# Fitting a nanobody to a putative alkylhydroperoxidase

How can flexible loops grip a largely helical surface that mixes charged side chains with small nonpolar ones? That is the problem posed by this site on a putative alkylhydroperoxidase from Actinomycetes, where positive R65, R76 and R113 and negative D73, E116 and E117 accompany A68 and L69.

Target: MARIALRDPATMTPRERELYDLFPINLVRAMLVADPDITEAFLRQGNALQNAALSPALRELTILRVAALTGCDYERHHHEPRAKQVGVPDQDIAAATTGDLSALDPTQAALLRYAEECVTQQKADAATFEAARAALGEEGTAIATMLIGHYVLNAIFAENLEVDVDQRPPDWSAADNTGRARREER

Starting nanobody: EVQLQASGGGFVQPGGSLRLSCAASGYTAGIVVMGWFRQAPGKEREFVSAIRIVGRIKTYYADSVKGRFTISRDNSKNTVYLQMNSLRAEDTATYYCAPLFSPYGVAEVEEYSYWGQGTQVTVSS

All structures here are computer predictions, and every outcome is calculated from the modelled interface, not measured. Numbering is sequential along each chain, not an antibody scheme. Each round makes replacements in the binder's best version so far, the template.

## CDR1 and CDR3 against the helices

Problem 1. The backbone of binder G30 hydrogen-bonds to target R65. Is predicted binding lower or higher after G30S?

Solution. Lower. The complex can no longer be modelled reliably. Glycine may allow a close approach or backbone shape that serine hinders.

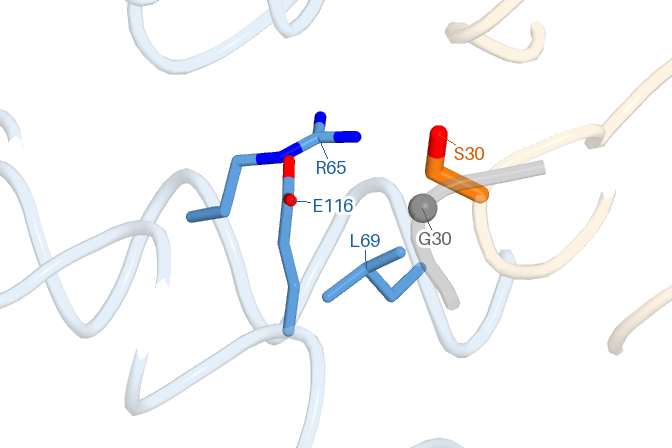
G30S near target R65, L69 and E116, with the old side chain gray, the new one orange and target residues blue, as in all close-ups. These views use one predicted model apiece and draw its polar contacts as dashes; the text counts only contacts that most of the models share.

Problem 2. Binder Y104 lies against target R76 and T97, hydrogen-bonding to R76. Does Y104K undermine the template's predicted binding?

Solution. Yes, it does, and the placement becomes uncertain. Lysine lacks the ring's flat surface and may be repelled by the arginine.

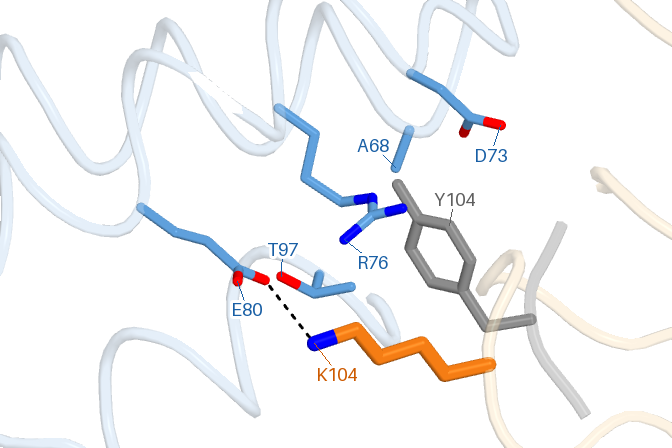
Y104K beside target D73, R76 and T97.

Problem 3. Binder A29 contacts target E117, T120 and Q121, V32 rests on target L69, and R52 grazes target G71. Does the A29G, V32Q, R52S variant weaken or strengthen the modelled association?

Solution. It weakens it, leaving no dependable arrangement. Polar glutamine may suit the leucine poorly, but no single replacement can be blamed.

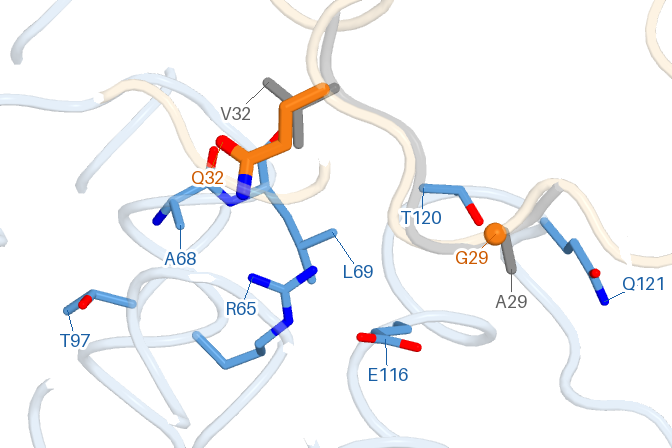
A29G and V32Q, overlaid on the template's pose, near target L69, T120 and Q121.

Problem 4. Binder Y27 leans on target R113 and E117 and hydrogen-bonds to E116. Will Y27R let the binder engage more strongly in the prediction?

Solution. Yes, more strongly, and Y27R enters the template. The arginine forms a salt bridge with target E116, hydrogen-bonds to the target's G99 backbone and touches its L101. Pairing with the glutamate probably outweighs repulsion from nearby target R65 and R113.

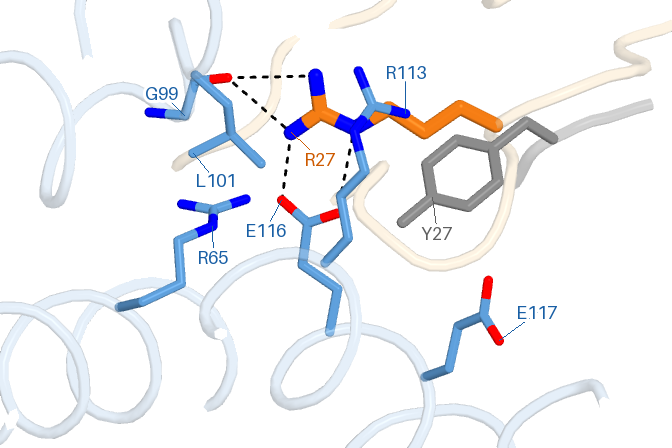
Y27R among target R65, G99, L101, R113, E116 and E117.

Problem 5. Binder V32 sits against target L69. Is predicted binding lower or higher after V32A?

Solution. Much lower, with no trustworthy placement. This template may depend on the nonpolar contact that valine's branches provide.

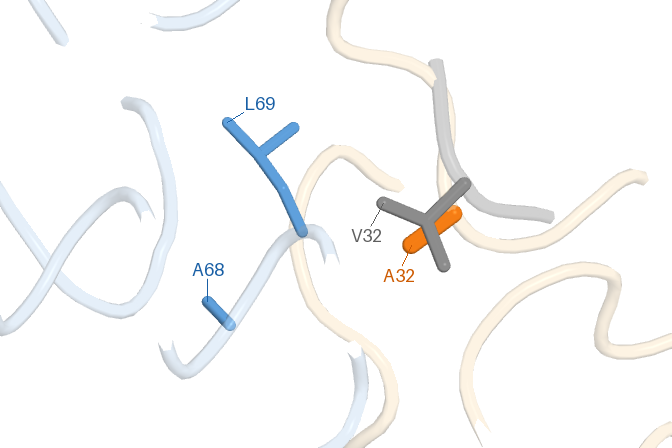
V32A beside target A68 and L69.

## CDR2 and its neighboring loops

Problem 6. Binder R56, in CDR2, has no lasting target contact. Does R56Y undermine the template's computed binding?

Solution. No, it builds on it, and R56Y is kept. The tyrosine also lacks a steady partner, so the contacts leave this gain unexplained.

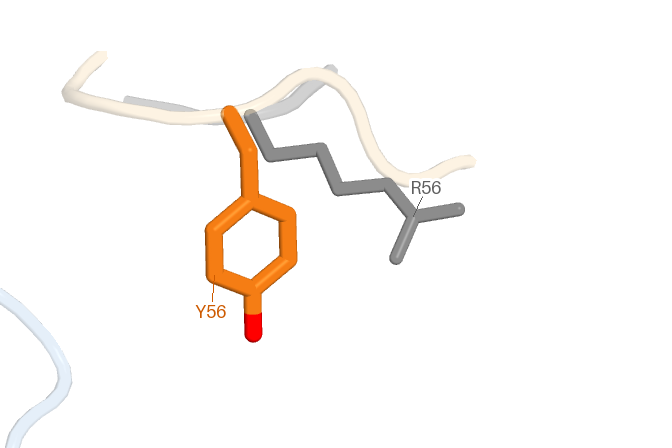
R56Y, with no target residue close enough to draw.

Problem 7. Binder V32 touches target L69, V54 touches target T120, and F101 contacts target G99 while its backbone hydrogen-bonds to target R65. Does the V32L, V54W, F101L variant weaken or strengthen the predicted association?

Solution. It weakens it greatly, and the binder's position becomes doubtful. Enlarging both valines could crowd the interface, though the three effects cannot be separated.

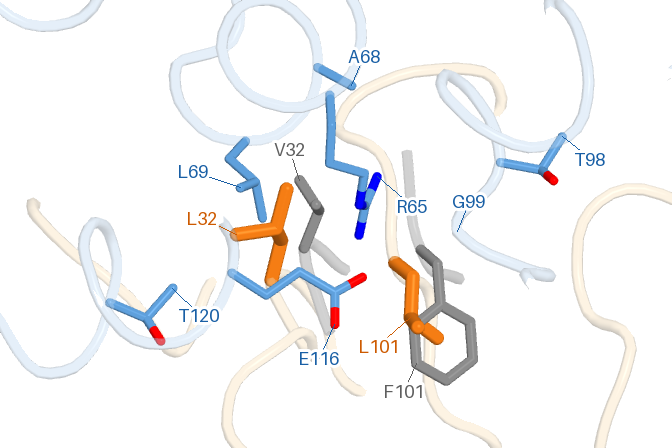
V32L and F101L near target R65, L69 and G99.

Problem 8. Binder F101 meets target G99 and, through its backbone, target R65. Will F101N alone give stronger modelled engagement?

Solution. No, about as strong, so the template stands. Asparagine keeps the backbone bond but loses the G99 contact. Binder R27 shifts from target R65, G99 and L101 to a salt bridge with E117 and a hydrogen bond to R113's backbone. The phenyl ring appears dispensable.

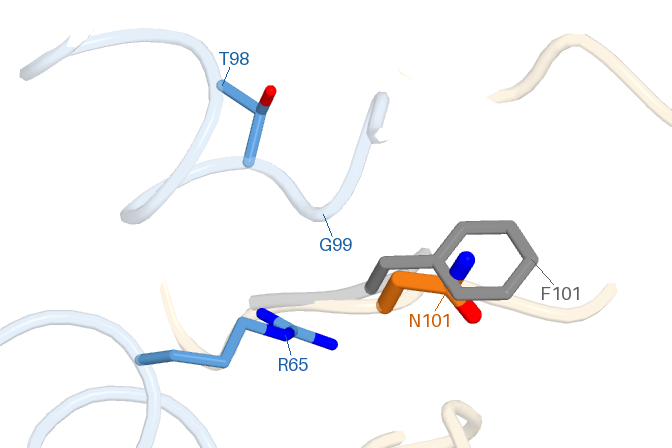
F101N beside target R65, T98 and G99.

Problem 9. Binder G55 has no steady partner, F101 contacts target R65 and G99, and P103 rests on target A68 and G71. Is predicted binding lower or higher after G55L, F101N and P103G?

Solution. Higher, and all three join the template. L55 reaches target T70 and I156, G103 forms a backbone-to-backbone hydrogen bond with target A68, and binder S102 also settles against A68. N101 keeps its backbone bond, and R27 shifts as before.

Leucine adds nonpolar surface, while glycine offers the backbone NH that proline lacks. Since F101N alone is neutral, either or both may contribute.

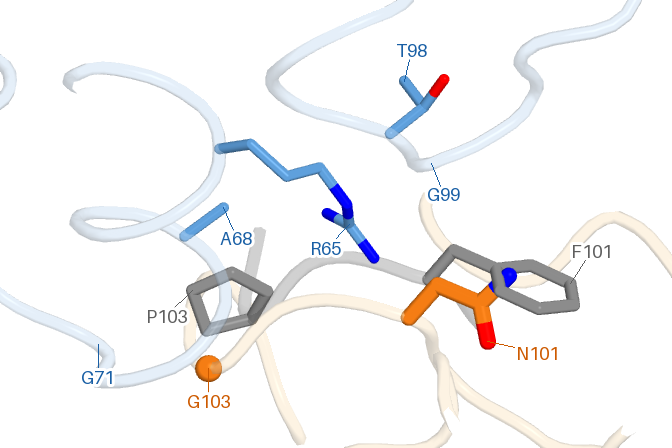
F101N and P103G near target R65, A68 and G71.

Problem 10. Binder V32 touches target L69, R52 hydrogen-bonds to the target's T70 backbone, and Y114 has no consistent contact. Do V32P, R52G and Y114L undermine the template's predicted binding?

Solution. Yes, severely. P32 still touches target L69, but G52 and L114 hold nothing steadily. Binder A29 and V54 release target T120, and R27 loses its bond to target R113. New contacts from V54 to target T70 and L55 to target E159 evidently do not compensate. Losing R52's bond is one plausible cause among several.

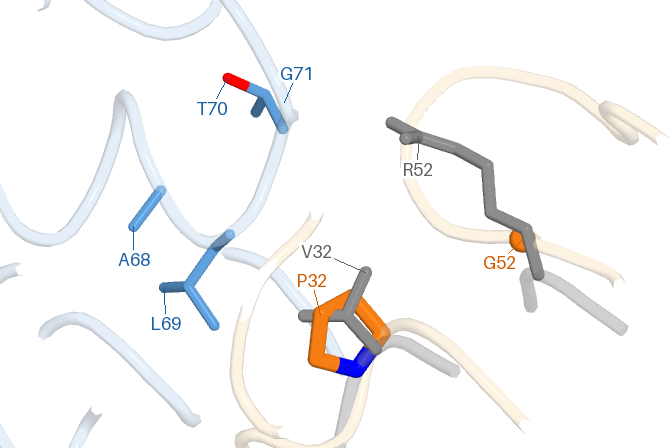
V32P and R52G near target L69, T70 and G71.

## The Y104 niche and the CDR1 edge

Problem 11. Binder Y104 now hydrogen-bonds to the backbone of target A67, A68 and C72, nestling among these and G71, D73, R76 and T97. Does Y104L weaken or strengthen the modelled association?

Solution. It weakens it sharply, and no reliable fit emerges. Leucine has neither ring nor hydroxyl, so nonpolar bulk alone seems insufficient.

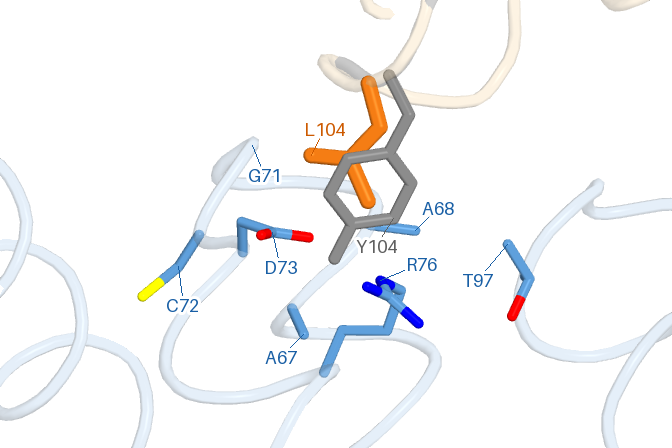
Y104L among target A67, A68, C72 and R76.

Problem 12. Binder A29 touches target E117, and its backbone hydrogen-bonds to target T120. Will A29Y give stronger predicted engagement?

Solution. No, far weaker, with an uncertain placement. A large ring probably cannot fit where the backbone approaches the helix so closely.

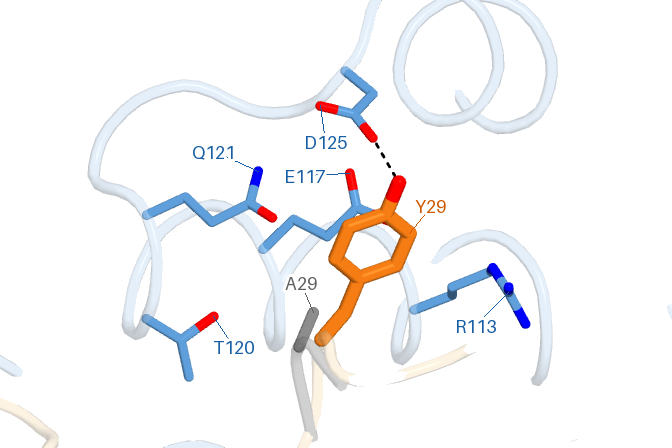
A29Y near target E117, T120 and Q121.

Problem 13. Binder Y104 bonds to the backbone of target A67, A68 and C72. Is computed binding lower or higher after Y104W?

Solution. Lower. Tryptophan keeps most of the packing but hydrogen-bonds instead to target D73 and the G71 backbone. Binder R52 gains a bond to the target's L69 backbone, while L55 leaves target I156. The larger ring apparently cannot reproduce tyrosine's bonding geometry.

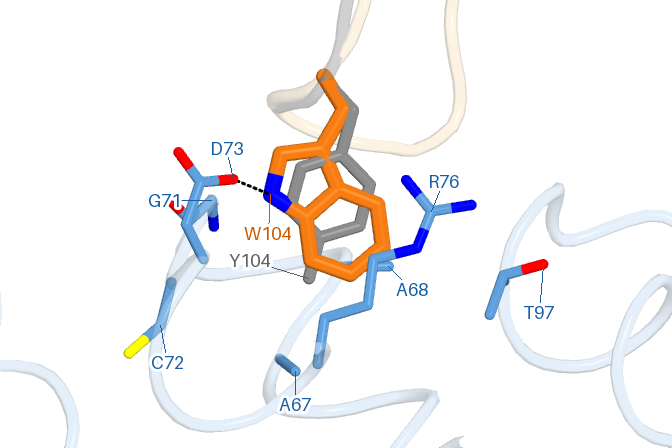
Y104W among target G71, D73, R76 and T97.

Problem 14. Binder I31 brushes target T120, V54 rests on it, and Y104 fills its niche beside target R76. Do I31F, V54T and Y104V undermine the template's predicted binding?

Solution. Yes, heavily, and the model finds no convincing arrangement. The other Y104 replacements make valine a suspect, but its effect is not isolated.

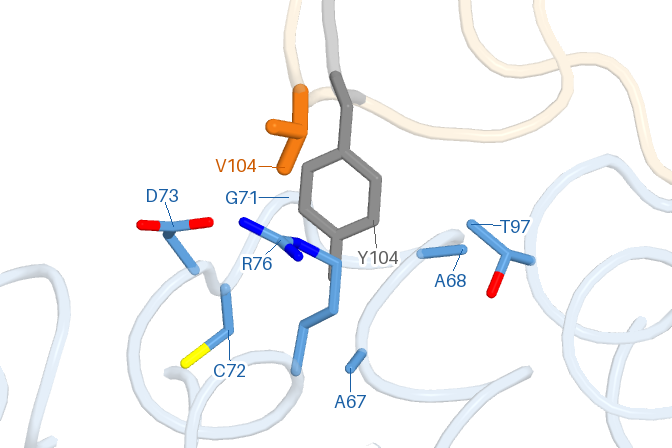
Y104V among target A67, A68, C72 and R76.

Problem 15. Binder G30 bonds to target R65, Y104 bonds to the target's backbone, and Y114 has no steady partner. Does the G30H, Y104N, Y114N variant weaken or strengthen the computed association?

Solution. It weakens it greatly, leaving the pose unresolved. Positions 30 and 104 are each sensitive alone, so either or both could be responsible.

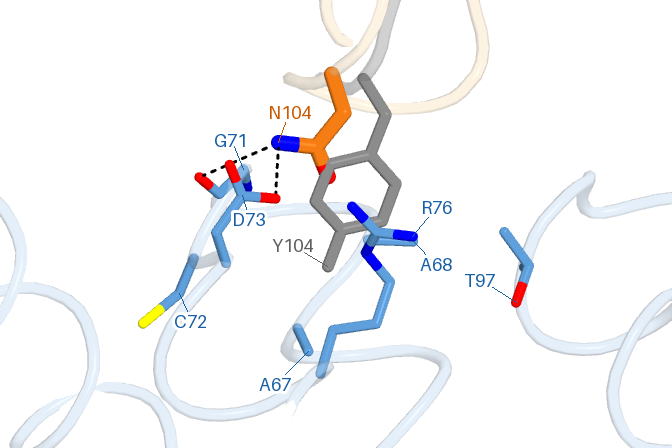
Y104N among target A68, C72, D73 and R76.

Problem 16. Binder Y104 reaches from target D73 and R76 to the backbone of A67, A68 and C72. Will Y104H give stronger predicted engagement?

Solution. No, much weaker. Histidine hydrogen-bonds to target D73 and R76 and touches G71, but loses the backbone bonds, and binder S102 leaves target A68. This ring is probably too short.

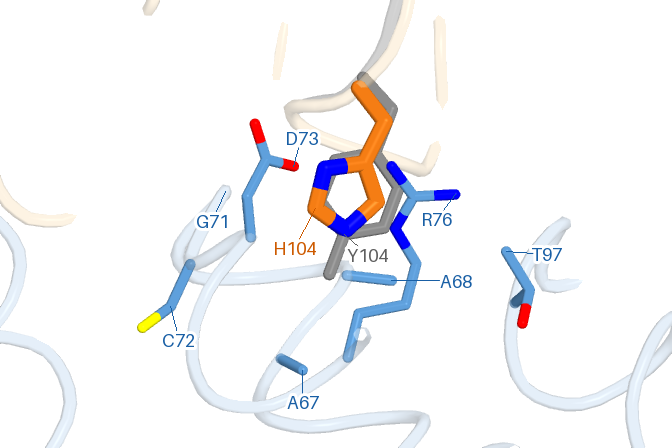
Y104H beside target G71, D73 and R76.

Problem 17. Binder V32 rests on target L69. Is predicted binding lower or higher after V32A in the present template?

Solution. Higher, and V32A is kept. Alanine still touches target L69. Binder V54 moves from target T120 to T70, L55 adds target E159, and R27 lies against target E117.

This reverses round 5. With R56Y, G55L, F101N and P103G now present, the binder may be anchored well enough for a smaller side chain to let it settle closer.

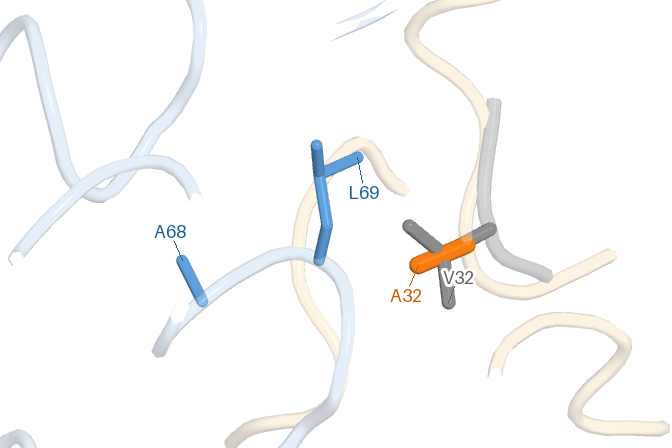
V32A next to target A68 and L69.

Problem 18. Binder G30 hydrogen-bonds through its backbone to target R65. Does G30M undermine the template's predicted binding?

Solution. Yes, it does. Methionine touches target E116, but the R65 bond disappears and binder R27 no longer packs against target E117. As with serine, a side chain here seems to obstruct the backbone's approach.

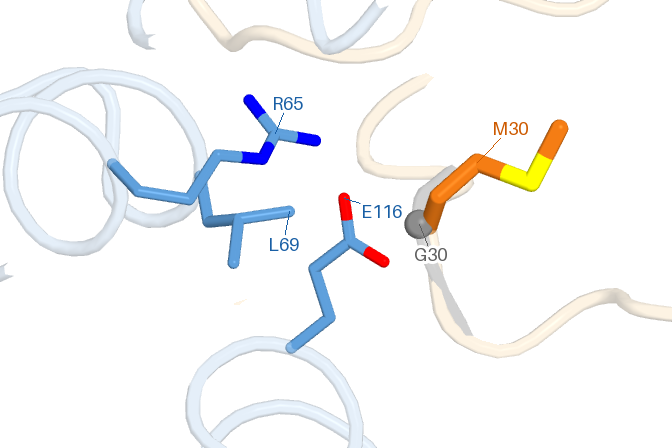
G30M near target R65, L69 and E116.

## The whole interface

The best design comes from round 17 and carries Y27R, V32A, G55L, R56Y, F101N and P103G. Its interface is confidently modelled, and it is predicted to bind far better than the starting nanobody.

Final nanobody: EVQLQASGGGFVQPGGSLRLSCAASGRTAGIAVMGWFRQAPGKEREFVSAIRIVLYIKTYYADSVKGRFTISRDNSKNTVYLQMNSLRAEDTATYYCAPLNSGYGVAEVEEYSYWGQGTQVTVSS

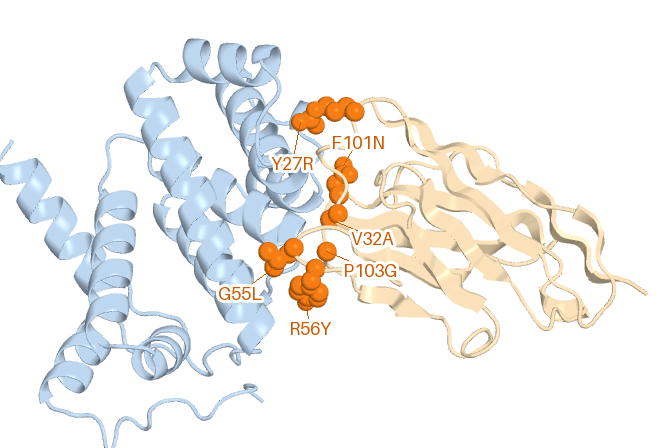
The final complex, with the target pale blue, the binder pale orange and side chains that differ from the start as orange spheres.

In CDR1, the predictions favor arginine at 27 to pair with target E116 and E117, and alanine at 29 and glycine at 30, whose backbones reach target T120 and R65. Position 32 suits a small nonpolar side chain against target L69, with alanine favored only in the later template.

In CDR2, the favored design sets nonpolar V54 on target L69 and T70, and L55 on target T70, A155, I156 and E159. Binder R52 bonds to the target's T70 backbone and forms a salt bridge with E159, to which Y56 now also hydrogen-bonds.

In CDR3, position 101 accepts phenylalanine or asparagine, its backbone holding target R65, while S102 and G103 sit close to target A68. Tyrosine at 104 outperforms every alternative tried, probably by combining ring packing with a hydroxyl that reaches the target's backbone.

The predictions argue against adding bulk at 29 or 30, replacing Y104, and assuming that a replacement behaves alike in every template.